The target was a type II toxin-antitoxin system RelE/ParE family toxin from Streptomycetaceae, possibly a single domain of it.

Target sequence: MSRYRITYSHRAETGLASLAPGVRTQVESQIARSVGNDPYGHGSAPVGKDKDLRDATIGRFVIIRYKITSNALVVTVLRAVAPW

Starting nanobody, numbered sequentially along the chain: QVQLVESGGGLVQAGGSLRLSCAASGYTDSNYPMGWYRQAPGKERELVAGILLGGSPTYYADSVKGRFTISRDNAKNTVYLQMNSLKPEDTAVYYCAAFIIGDGDRRYWGQGTQVTVSS

Every contact and binding outcome here came from predicted structures, and nothing was measured.

## Step 1: G50E

After G50E, the binder was predicted to bind more loosely. Gly50 in CDR2 had only grazed the target's Trp84, and the variant could not be placed reliably. A charged side chain may have been hard to accommodate beside that ring.

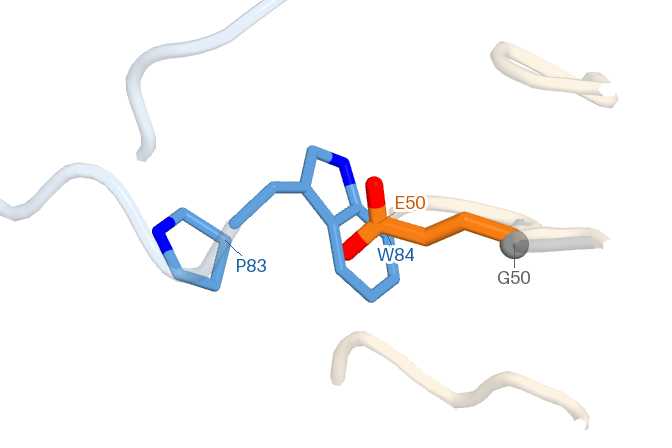
G50E laid onto the parent's pose near target Pro83 and Trp84, with the old residue gray, the new one orange and the target's residues blue. In every panel, a dashed line is a polar contact in that particular model; the text counts only contacts that most of the models share.

## Step 2: S30A

There was reason to expect that S30A made binding neither stronger nor weaker. Ser30 in CDR1 had brushed target Val47, Asp55 and Arg65, while alanine made no lasting contact. The hydroxyl apparently contributed little, and the parent sequence stayed as it was.

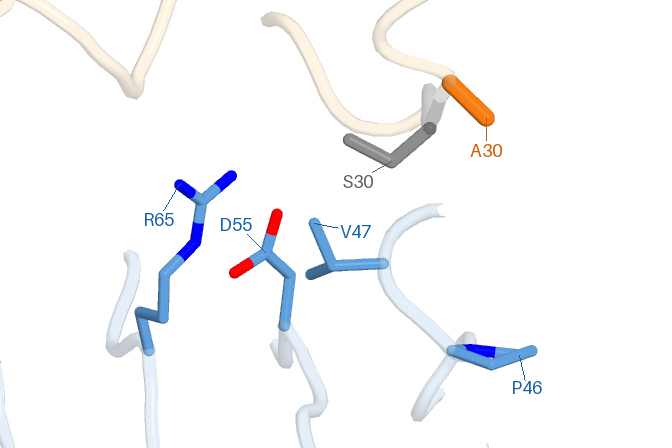
S30A with target Pro46, Val47, Asp55 and Arg65.

## Step 3: L52Y

L52Y was modelled as roughly neutral for binding and was not kept. In CDR2, tyrosine preserved leucine's packing against target Ile63 and Trp84 and added Thr57. The binder's Tyr59 gained target Phe61 while its Leu53 lost Ile63, so gains and losses may have cancelled.

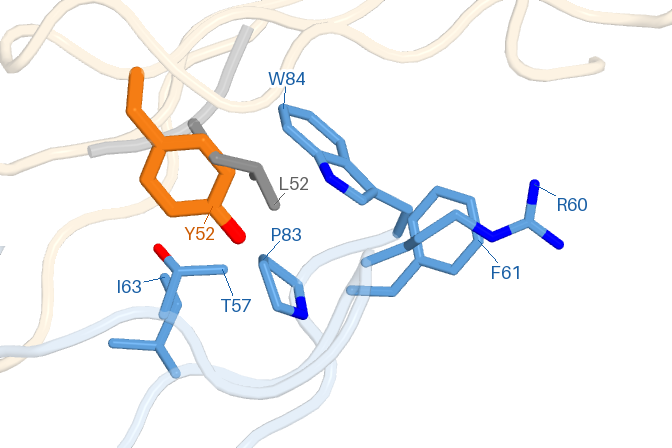
L52Y with target Thr57, Phe61, Ile63 and Trp84.

## Step 4: D29L+I101T

Predicted binding strength for D29L+I101T was lower than for the parent sequence, and no dependable complex emerged. Asp29 in CDR1 had shared a backbone hydrogen bond with target Gly48, and Ile101 in CDR3 had rested on target Ile63, Arg65, Arg79 and Val81. A smaller, polar threonine might have covered that patch poorly, but either substitution could have been responsible.

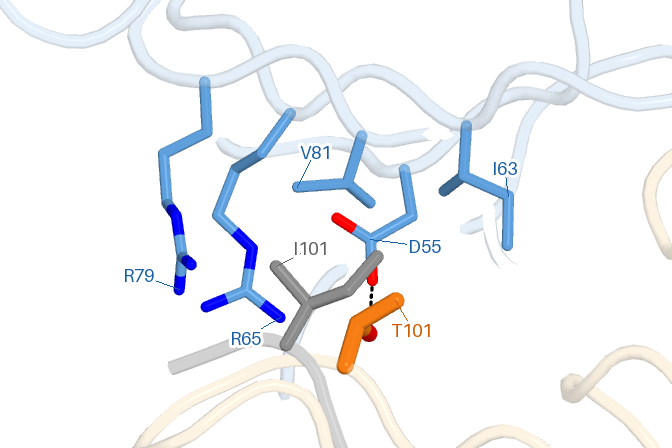
I101T with target Ile63, Arg65, Arg79 and Val81.

## Step 5: D29Y+G55P

With D29Y+G55P, predicted binding improved, and this became the parent sequence. The binder's Tyr29 still lay against target Gly48 but lacked the backbone hydrogen bond, and CDR2 position 55 had no stable contact before or after. The contacts did not explain the gain, though proline may have stiffened the loop.

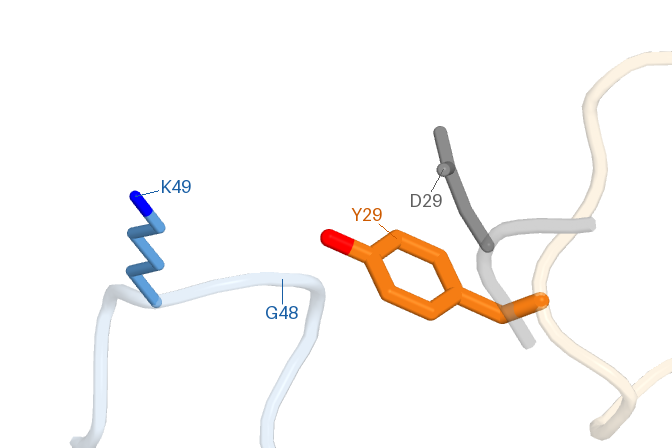
D29Y near target Gly48 and Lys49, with the old binder laid onto the new pose.

## Step 6: R107F

After R107F, the binder was expected to bind tighter, and the substitution was kept. Arg107 in CDR3 had hydrogen-bonded to the backbone of target Pro83, whereas phenylalanine lay against both Pro83 and Trp84. Those rings probably suited an aromatic partner better than a charged one. Elsewhere, binder Tyr29 regained the bond to Gly48, binder Ser30 settled against Val47 and binder Thr58 hydrogen-bonded to Trp84, although binder Ile101 lost Ile63.

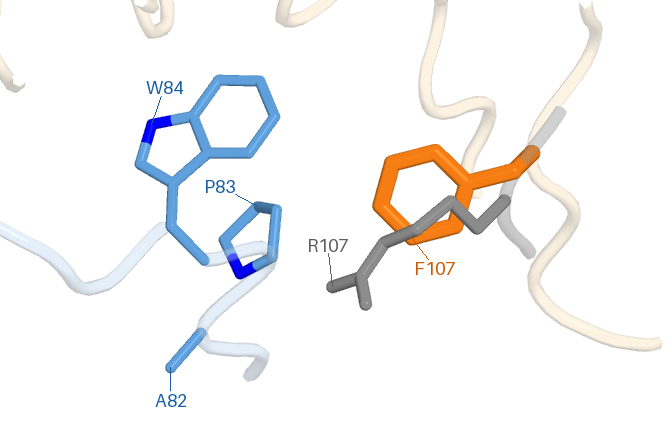
R107F with target Ala82, Pro83 and Trp84.

## Step 7: I101F

There was reason to expect that I101F made binding much weaker. Phenylalanine kept the contacts with target Arg65, Arg79 and Val81 and added Asp55, Ile63 and Ile64, but the hydrogen bond from the binder's backbone to Arg65 disappeared. Wider contact did not help here, and the contacts gave no clear reason for so large a drop.

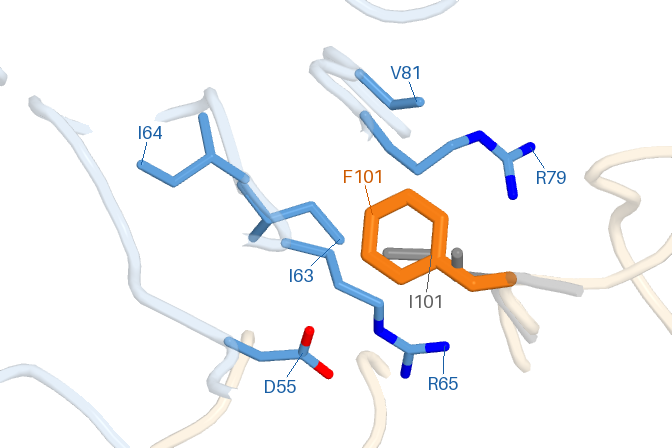
I101F with target Asp55, Ile63, Ile64, Arg65, Arg79 and Val81.

## Step 8: G50E+I101L+D105F

G50E+I101L+D105F was computed to be strongly unfavorable for binding, leaving no trustworthy placement. It removed the acid behind binder Asp105's salt bridge with target Arg79, reshaped the side chain facing target Arg65 and Val81, and repeated G50E, which had fared poorly alone. Their shares of the loss could not be separated.

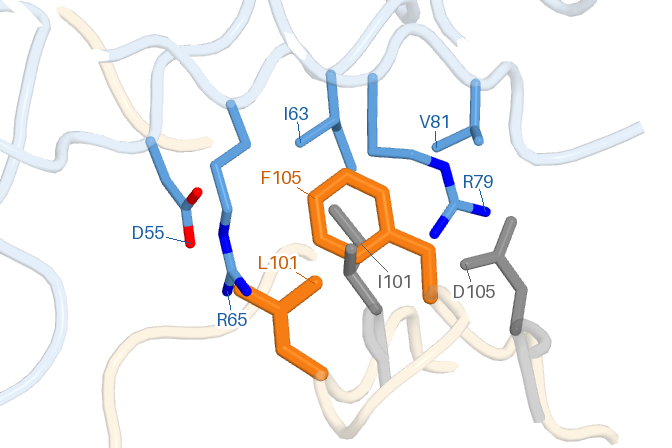
D105F and I101L with target Ile63, Arg65, Arg79 and Val81.

## Step 9: L53P+I101L+G102F

Modelled binding strength for L53P+I101L+G102F was far lower than for the parent sequence, and the binding mode was uncertain. Binder Leu53 had covered target Asp55, Ala56 and Ile63, while the backbones of binder Ile101 and Gly102 had hydrogen-bonded to target Arg65 and Arg79, respectively. Adding a proline and replacing a flexible glycine could have distorted both loops, but no single cause was isolated.

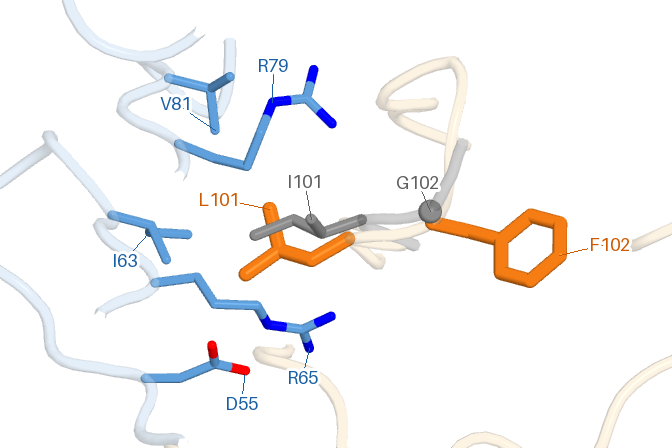
I101L and G102F with target Ile63, Arg65, Arg79 and Val81.

## Step 10: S30T+S56G+I101F

With S30T+S56G+I101F, computed binding improved, and all three were carried forward. Binder Phe101 touched the same residues as in step 7. The binder's position 30 let go of target Val47, and its Gly56 skimmed target Thr57, against which its Pro57 now rested. Binder Tyr29 leaned on Val47 and exchanged its backbone bond with Gly48 for a hydrogen bond to target Asp55.

Since I101F alone had done badly on the same parent sequence, S30T, S56G or both made the difference, perhaps by letting the loops adjust to the larger ring.

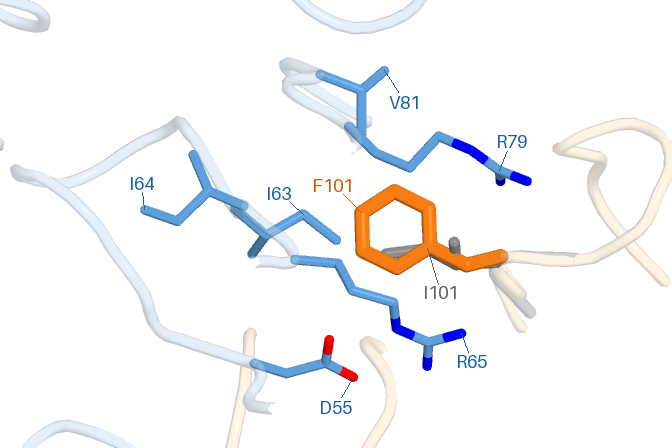
I101F among target Asp55, Ile63, Ile64, Arg65, Arg79 and Val81.

## Step 11: L52V

After L52V, the binder was predicted to bind far more loosely. Its Leu52 had spanned target Phe61, Ile63, Pro83 and Trp84, but valine met only Thr57 and Trp84. Binder Tyr29, Leu53 and Pro57 also lost contacts. The shorter, beta-branched side chain probably could not fill this hydrophobic patch.

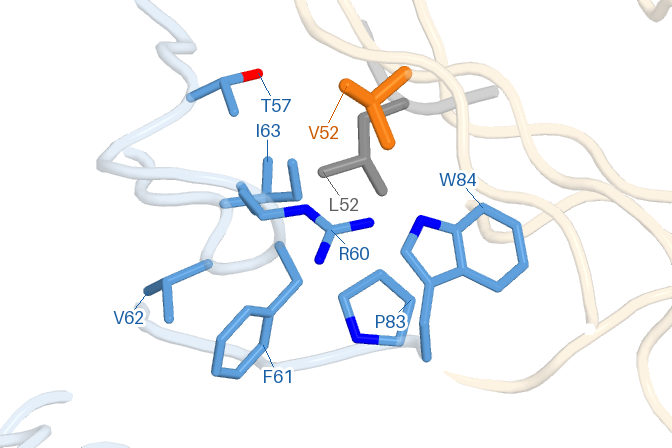
L52V with target Thr57, Phe61, Ile63, Pro83 and Trp84.

## Step 12: G104D

There was reason to expect that G104D made binding stronger, and it joined the parent sequence. Gly104 in CDR3 had made no consistent contact, and aspartate came just within reach of target Arg11. Attraction between opposite charges could explain the gain, which came even though binder Phe99 lost target Ile63 and binder Phe101 lost target Asp55.

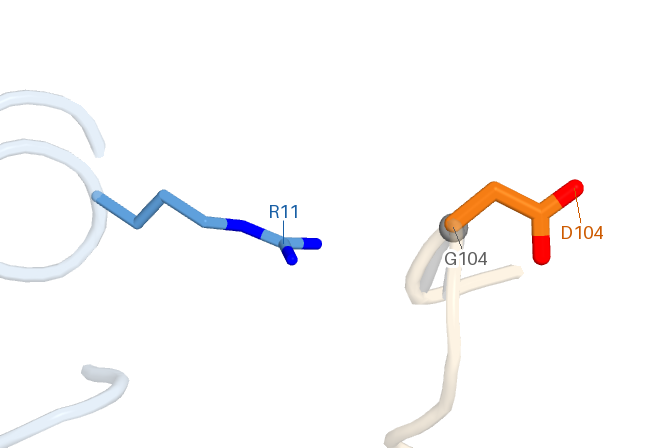
G104D with target Arg11.

## Step 13: P33I

P33I was predicted to be highly unfavorable for binding. Pro33 in CDR1 had nestled against target Ile63, Pro83 and Trp84, and with isoleucine no convincing complex formed. Proline's compact ring may have both fitted the space and held the loop in shape.

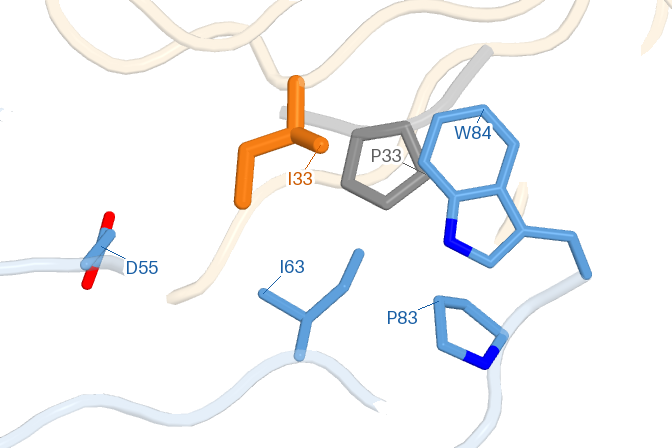
P33I with target Asp55, Ile63, Pro83 and Trp84.

## Step 14: G50I

Computed binding strength for G50I fell far below that of the parent sequence. Isoleucine pressed against target Trp84, which glycine had hardly reached, and binder Tyr37 and Tyr59 gained hydrogen bonds to the target. However, binder Pro33 and Leu52 both lost target Pro83, and Leu52 also lost Phe61. The added bulk seemed to wedge these neighbors away.

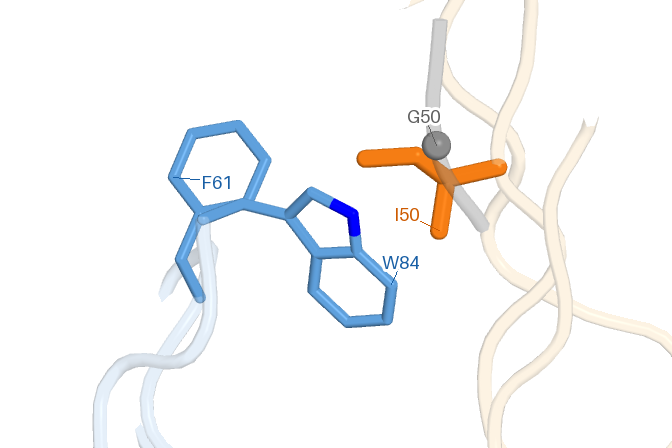
G50I with target Phe61 and Trp84.

## Step 15: G35I

With G35I, predicted binding weakened sharply. Gly35 in CDR1 had lightly touched target Trp84, while isoleucine sat against Pro83. Despite some new contacts elsewhere, binder Leu52 lost target Ile63 and binder Phe107 lost Trp84, which again suggested crowding.

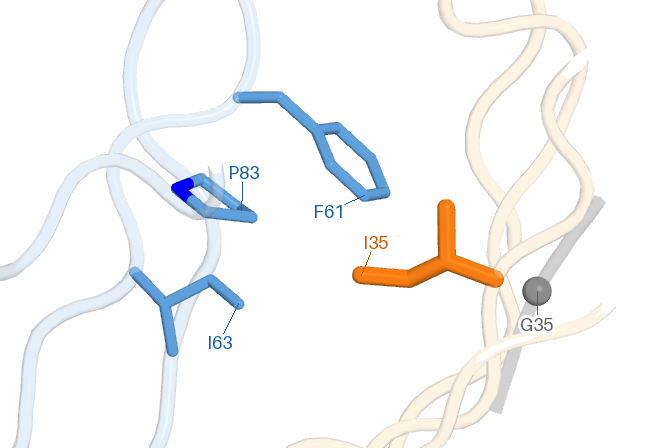
G35I near target Phe61, Ile63 and Pro83, with the old binder laid onto the new pose.

## Step 16: L52R

After L52R, the binder was expected to bind much more loosely. Arginine kept none of leucine's hydrophobic contacts and found no stable partner. The binder shifted, its Tyr29 leaving target Val47 and Asp55 and its Pro33 leaving Pro83. A charge was probably poorly tolerated on that nonpolar patch.

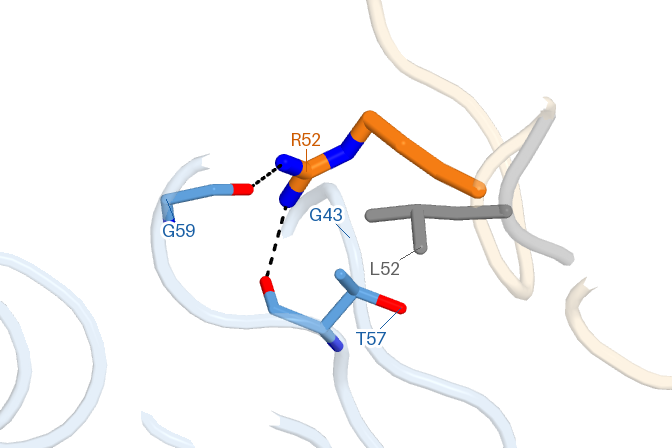
L52R near target Gly43, Thr57 and Gly59, with the old binder laid onto the new pose.

## What the predictions favored

The best design came from step 12. It carried D29Y+S30T+G55P+S56G+I101F+G104D+R107F and was predicted to bind far better than the start, with a confidently modelled interface.

Final sequence: QVQLVESGGGLVQAGGSLRLSCAASGYTYTNYPMGWYRQAPGKERELVAGILLGPGPTYYADSVKGRFTISRDNAKNTVYLQMNSLKPEDTAVYYCAAFIFGDDDRFYWGQGTQVTVSS

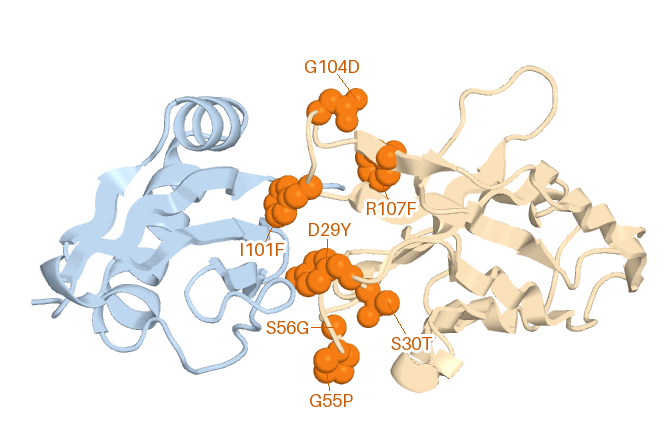
The final complex, with the target pale blue, the binder pale orange and the side chains that differ from the start as orange spheres.

The predictions favored a close, nonpolar fit around target Phe61, Ile63, Val81, Pro83 and Trp84, supplied by binder Pro33, Leu47, Leu52, Phe99 and Phe107 and flanked by Leu53 and Pro57. Binder position 52 needed a sizeable uncharged side chain, either leucine or, in the starting design, tyrosine. Position 107 did better aromatic, whereas phenylalanine at 101 was favored only alongside S30T+S56G.

Around that core, the models favored an acidic CDR3, with Asp104 near target Arg11, Asp105 salt-bridged to Arg11 and Arg79, and the backbone of binder Gly102 and Asp103 hydrogen-bonded to those arginines. Binder Tyr29 engaged target Val47 and Asp55.

The predictions argued against adding bulk at binder Gly35 or Gly50, replacing Pro33 with isoleucine, and shortening or charging Leu52. A new contact was generally a poor trade when it disturbed the packing around target Pro83 and Trp84.